The target is a DUF5082 domain-containing protein from Bacillaceae, possibly a single domain of it.

Target sequence: MELLDEIEKKVQRGKFLLMVEILEGYRSNVHQAVNRIDGSLQMYRSADSSYAKHWEGETRNKYEEITAEIQHIGNKIDQQGDRLINAINKEIRSLLAKCEALR

Starting minibinder: MTFLEKFKKFIEEHQKEQEKIVKEFEEVVKEANELMKEKPKDEEEFEKQEEMLFKKLPLEMIKLLKKFVELEEKNIEKAKKLVEEEMKQ

The two are predicted to dock like this:
């Protein structure tokens, strides 16, 4: 009975550690995806400064409104990326705590 | 199929969908940036450039960014549920 219990604990701990590894990979992937989006948005804004000379009046105002909306959503993606990473970290900490309880 | 195989497959499928969205976004931005480098020769070319840069490409960018947010929120919810279900057993 005690030996089977210890084997079961080792198997369960091993499963939780593999889940942590998978979540750590996912966390890195989310971070990289957000960074790629941020980098693309930064390139978009950098190209804009040279192009702005071609726009006047109402047309320029419309362009500025649209680029501001894109920047606003980009800022929301940064905030959401932080929330996603924090949620993943919470699951990782929960799994690691259960591993310690099974020692 | 074991739980770990299901969990790993689920994350891999999400990563493929995520990569597709990020690549599409990068391509739309590249298209907009290349168009911004072109100097319109006449009013007709300027109007076509204006429609692309004011309407079509920014709307696609916004659409893709919203799809990214929705995908990531959905994946986290599903991942939490899979972890919780396995811990009950």
């Amino acid at each position: 009975m005690e030996l089977l219990d210890e084997i079961e604990k080792k198997v369960q701990r091993g499963k939780f550690l593999l889940m942590v590894e998978i979540l750590e990979g996912y966390r890195s992937n989310v971070h990289q995806a957000v960074n790629r989006i941020d980098g693309s948005l930064q390139m978009y804004r950098s190209a804009d400064s040279s192009y702005a000379k071609h726009w006047e009046g109402e047309t320029r105002n419309k362009y500025e409104e649209i680029t501001a909306e894109i920047q606003h959503i980009g800022n929301k993606i940064d905030q959401q990326g932080d929330r996603l990473i924090n949620a993943i970290n919470k699951e990782i900490r929960s799994l690691l705590a259960k591993c310690e309880a099974l020692r | 199929m074991t739980f770990l195989e299901k969990f790993k497959k689920f994350i891999e499928e999400h990563q493929k969908e995520q990569e597709k969205i990020v690549k599409e976004f990068e391509e739309v931005v590249k298209e907009a940036n290349e168009l911004m480098k072109e100097k319109p020769k006449d009013e007709e070319e300027f109007e076509k450039q204006e429609e692309m840069l004011f309407k079509k490409l920014p709307l696609e960018m916004i659409k893709l960014l919203k799809k990214f947010v929705e995908l990531e929120e959905k994946n986290i919810e599903k991942a939490k549920k899979l972890v919780e279900e396995e811990m009950k057993q």

All structures and changes in binding are computed predictions, unconfirmed by measurement.

## Variant 1

Leu53→Val shortens a side chain in the binder's second helix that rests against the target's Tyr51. Predicted affinity holds steady, and the starting design stays. Valine still reaches Tyr51, so leucine's extra length seems unnecessary.

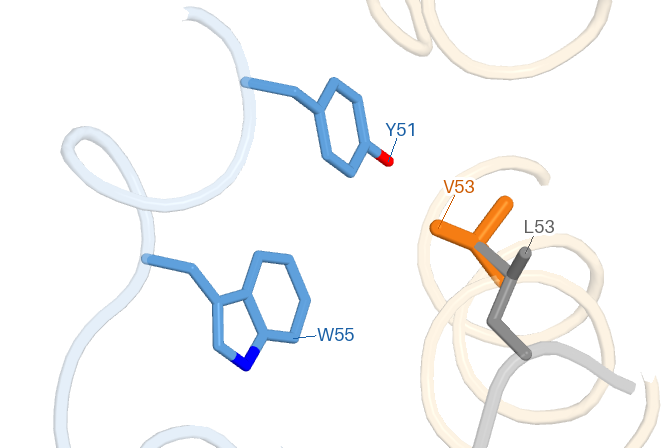
Leu53→Val near target Tyr51 and Trp55, with the old side chain gray, the new one orange and target residues blue. In every panel, a dashed line is a polar contact in that particular model; the description keeps to bonds found in a majority of the models.

## Variant 2

Phe54→Ala removes a ring lying against the target's Trp55, Thr59 and Tyr63, while Glu73→Val removes a hydrogen bond to its Gln80. Binding is predicted to stay about the same, and neither mutation is kept. Alanine still meets Trp55 and Tyr63, and valine only grazes Gln80. Neither the ring nor the bond appears essential.

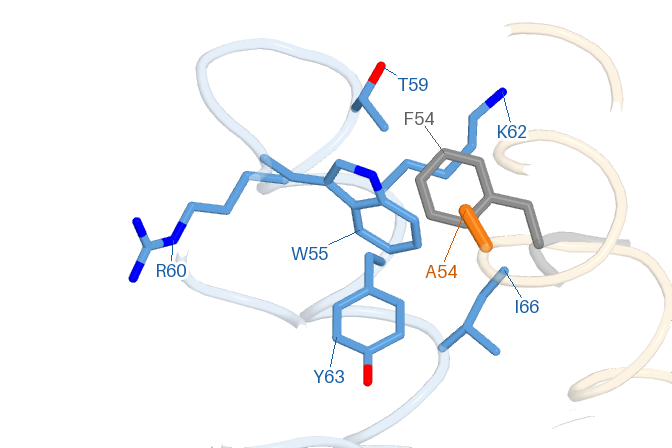
Phe54→Ala with target Trp55, Thr59 and Tyr63.

## Variant 3

Two mutations fall in the first helix: Phe7→Tyr, at a contact with the target's Ile22 and Leu23, and Glu26→Arg, at a salt bridge to its Arg36. Predicted affinity falls sharply, and both are dropped.

The tyrosine keeps only Leu23. Arg26 puts a positive charge beside the target's Arg36, which also loses its bridge to binder Glu19. Repulsion is a plausible cause, though the tyrosine may contribute.

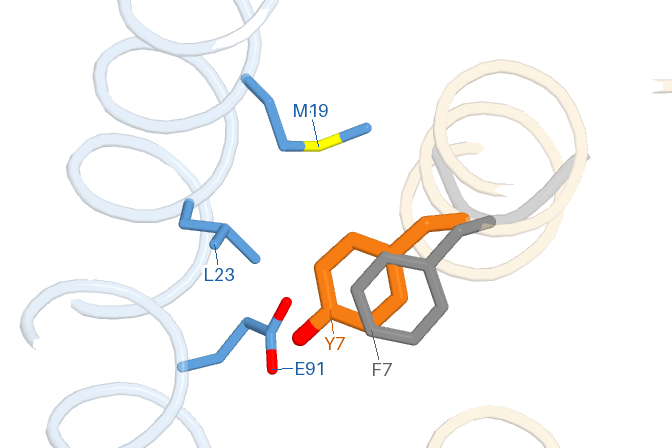
Phe7→Tyr near target Met19 and Leu23, with the old binder overlaid on the new pose.

## Variant 4

Glu26→Arg is paired with Met36→Ile, which replaces a methionine nestled among the target's Tyr44, Ala47, Asp48, Tyr51 and Tyr63. The pair is predicted to weaken binding greatly and is discarded.

Arg26 trades the salt bridge for a hydrogen bond to target Ser40, and the shorter, branched isoleucine reaches only Tyr51. Sharing Glu26→Arg with variant 3 makes the charge reversal suspect, but the lost packing could matter too.

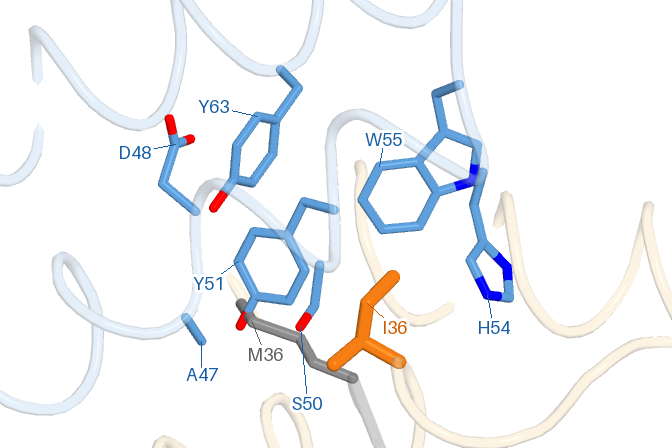
Met36→Ile among target Ala47, Asp48, Tyr51 and Tyr63.

## Variant 5

Met61→Lys introduces a charge where the second helix meets the target's Tyr44 and Ile70. Expected affinity hardly moves, so methionine stays. Lysine touches the same residues, probably because its long hydrocarbon stem can stand in for methionine.

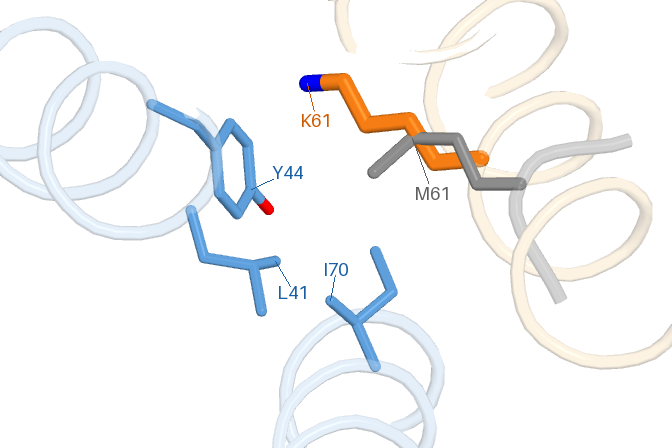
Met61→Lys beside target Tyr44 and Ile70.

## Variant 6

Lys39→Leu alters a binder loop residue that just brushes the target's His54, and Leu65→Phe enlarges one seated against its Ile37, Ile73 and Ile77. By the model, this variant is about as likely to bind as the starting design, which is retained.

Leu39 settles against His54, while Phe65 lies along Ile77 and Gln80. The new contacts may simply offset those given up.

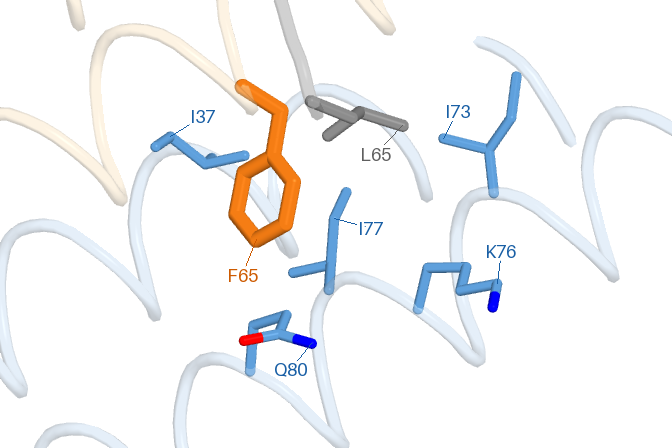
Leu65→Phe near target Ile37, Ile73, Ile77 and Gln80.

## Variant 7

Leu4→Phe enlarges a first-helix residue touching the target's Leu18. Phe54→Asn puts a small polar group in place of the ring against its Trp55, Thr59 and Tyr63. Predicted affinity rises, and this becomes the best design so far, with both mutations carried forward.

Phe4 reaches Ile22 as well as Leu18, while Asn54 keeps only Tyr63. Wider hydrophobic coverage by Phe4 could explain the gain, but neither mutation is tested alone.

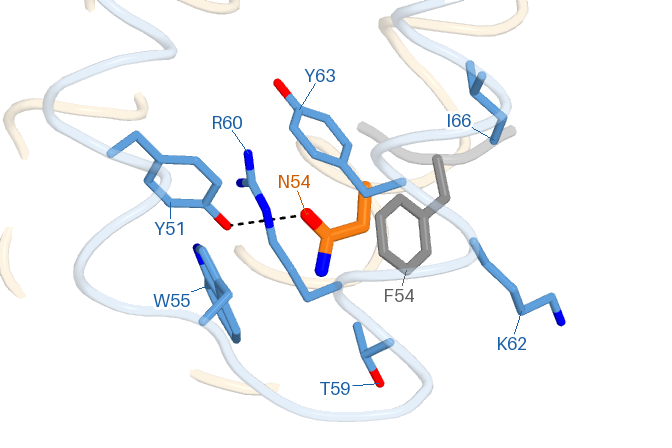
Phe54→Asn with target Trp55, Thr59 and Tyr63.

## Variant 8

Ile76→His changes a second-helix residue that leans on the target's Leu84. The mutation is expected to enhance affinity and joins the best design so far.

Histidine keeps the Leu84 contact and adds a hydrogen bond to target Tyr26. Binder Gln18 also gains one, to the backbone of target Asn29. A ring that both packs and hydrogen-bonds likely suits this spot between a leucine and a tyrosine.

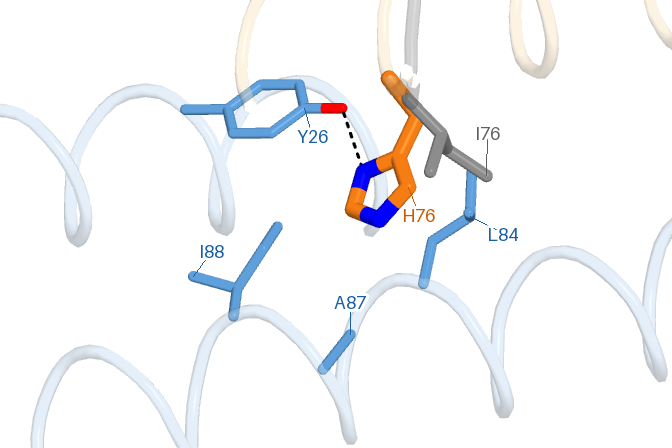
Ile76→His with target Tyr26 and Leu84.

## Variant 9

Phe25→Tyr adds a hydroxyl to a first-helix ring touching the target's Ser40 and Leu41. No real change in binding is predicted, and phenylalanine stays. Tyrosine exchanges Leu41 for Ile37 and gains no hydrogen bond to the target, apparently an even trade.

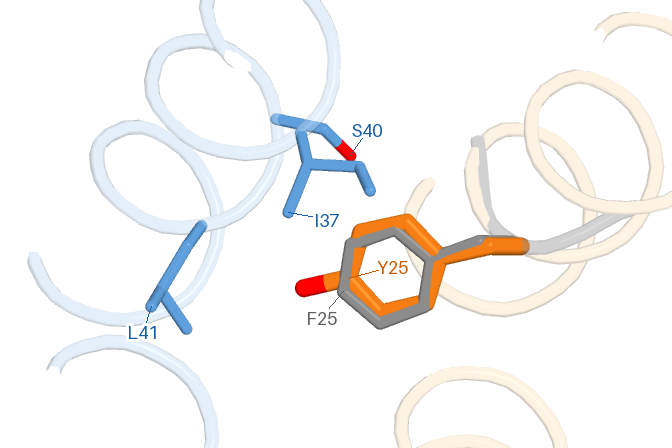
Phe25→Tyr beside target Ile37, Ser40 and Leu41.

## Variant 10

Leu53→Val, at the contact with target Tyr51, is combined with Asn75→Ala, at a residue that only skims target Tyr26. Predicted affinity is level with the best design so far, and neither is adopted. Valine maintains the Tyr51 contact and alanine stays marginal, so little changes at either position.

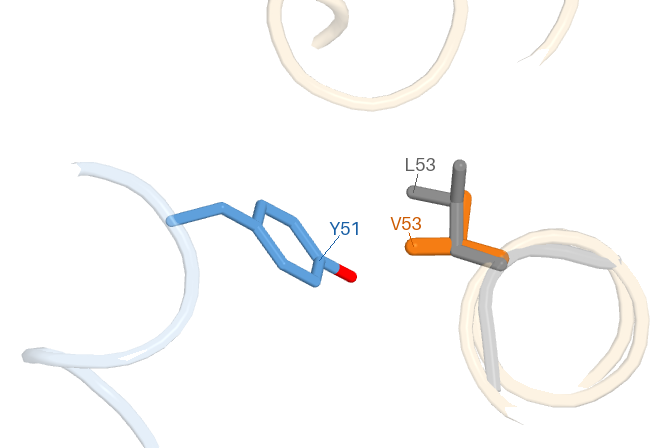
Leu53→Val against target Tyr51.

## Variant 11

Leu53→Val is now made alone on the best design so far, where the leucine still meets target Tyr51. Modelled binding is essentially unchanged, and leucine remains. As in variant 1, either aliphatic side chain seems able to cover the tyrosine.

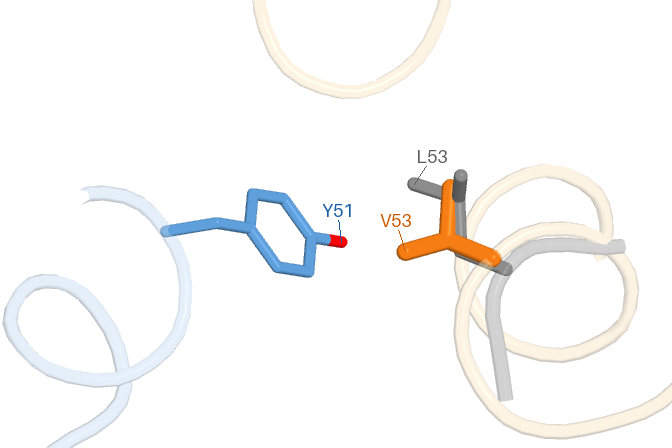
Leu53→Val next to target Tyr51.

## Variant 12

Phe7→Ala strips away a ring touching the target's Ile22, Leu23 and Tyr26. Phe68→Tyr adds a hydroxyl to one set among its Ala33, Val34, Ile37 and Ile77. The pair leaves expected affinity about where it was and is not kept.

Ala7 retains only Ile22, and Tyr68 loses Val34. Binder His76 now bonds to Tyr26 through a backbone hydrogen bond instead. The contacts do not explain why these losses cost so little.

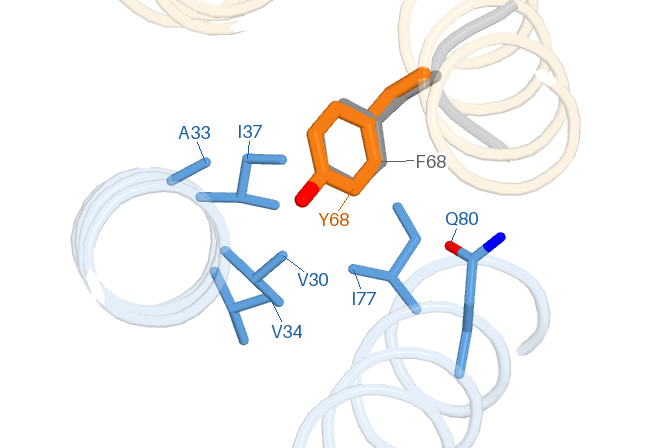
Phe68→Tyr among target Ala33, Val34, Ile37 and Ile77.

## Variant 13

Ile11→Leu reshapes a first-helix residue that contacts the target's Ile22 and Tyr26 and has a backbone hydrogen bond with its Asn29. The swap is predicted neither to strengthen nor to weaken binding, so isoleucine stays. Leucine loses the bond but preserves both hydrophobic contacts, which may matter more.

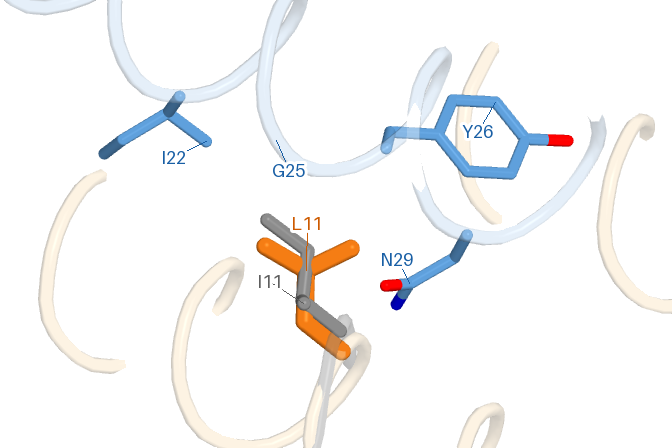
Ile11→Leu near target Ile22, Tyr26 and Asn29.

## Variant 14

Asn75→Ala, on its own, trims a second-helix residue at the fringe of target Tyr26. Predicted affinity is much the same, and the mutation is set aside. Alanine is equally peripheral, and an added backbone hydrogen bond between binder His76 and Tyr26 brings no evident benefit.

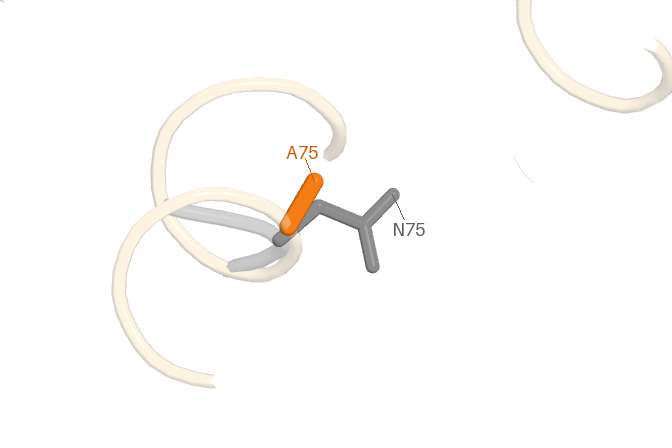
Asn75→Ala, with no target residue near enough to be drawn.

## Variant 15

Gln18→Trp replaces a first-helix residue that touches the target's Asn29 and Ala33 and hydrogen-bonds to the Asn29 backbone. Leu65→Phe enlarges the side chain against its Ile73 and Ile77. By the model, the variant is far less likely to bind, and neither mutation is carried forward.

Tryptophan gives up the bond and lies against the target's Gln32, Ala33 and Arg36, while Phe65 adds Leu41 and Ile70. Binder Asn33 also loses its hydrogen bond to the target's Met43 backbone. Since variant 6 tolerates Phe65, the bulky tryptophan is the likelier cause, though Phe65 sits differently here and the two may crowd the interface together.

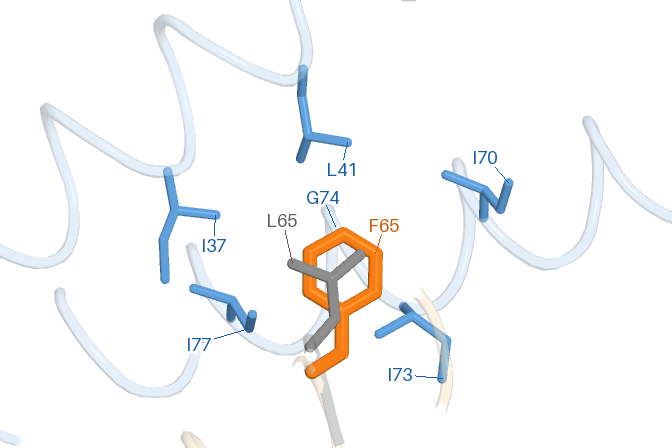
Leu65→Phe among target Leu41, Ile70, Ile73 and Ile77.

## Variant 16

Asn33→Val replaces a first-helix residue that touches the target's Ala47 and hydrogen-bonds to its Met43 backbone. Expected affinity shows no clear shift, and asparagine stays. Valine keeps only the Ala47 contact, suggesting that the bond is dispensable.

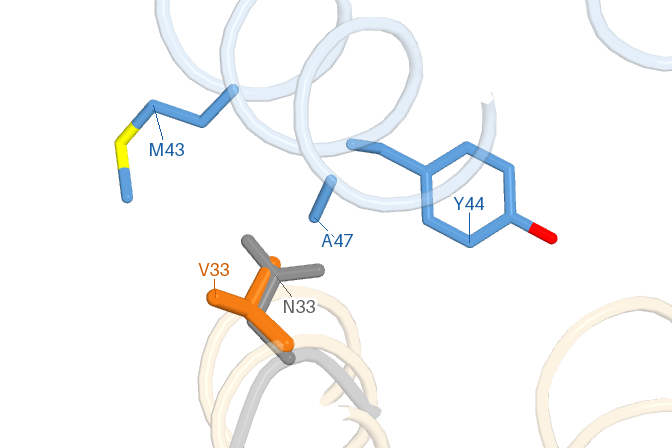
Asn33→Val near target Met43 and Ala47.

## What the target wants

The best design overall is variant 8, carrying Leu4→Phe, Phe54→Asn and Ile76→His. It is predicted to bind far more strongly than the starting design, and its interface is modelled with confidence.

Final sequence: MTFFEKFKKFIEEHQKEQEKIVKEFEEVVKEANELMKEKPKDEEEFEKQEEMLNKKLPLEMIKLLKKFVELEEKNHEKAKKLVEEEMKQ

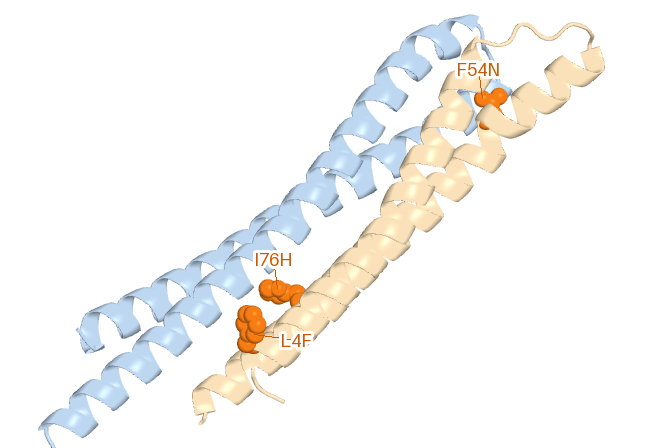
The final complex, with the target pale blue, the binder pale orange and side chains that differ from the start as orange spheres.

The predictions favor a long, mostly hydrophobic face across both binder helices. Binder Phe4, Phe7 and Ile11 cover the target's Ile22, Leu65 and Phe68 meet its Ile77, and the long, flexible Met36 spans its Tyr44 to Tyr51. Among the polar groups, they favor histidine at binder position 76 to pair with target Tyr26, glutamine at 18 for the Asn29 backbone, and glutamates at 19 and 26 facing Arg36.

Binder position 54 needs no aromatic ring, and positions 11, 25, 33, 53, 61 and 75 accept the substitutions tried without predicted gain. The modelled results argue most against arginine at binder position 26, beside the target's Arg36. They also counsel caution with tryptophan at 18, isoleucine at 36 and tyrosine at 7, although each of these four appears only alongside another mutation.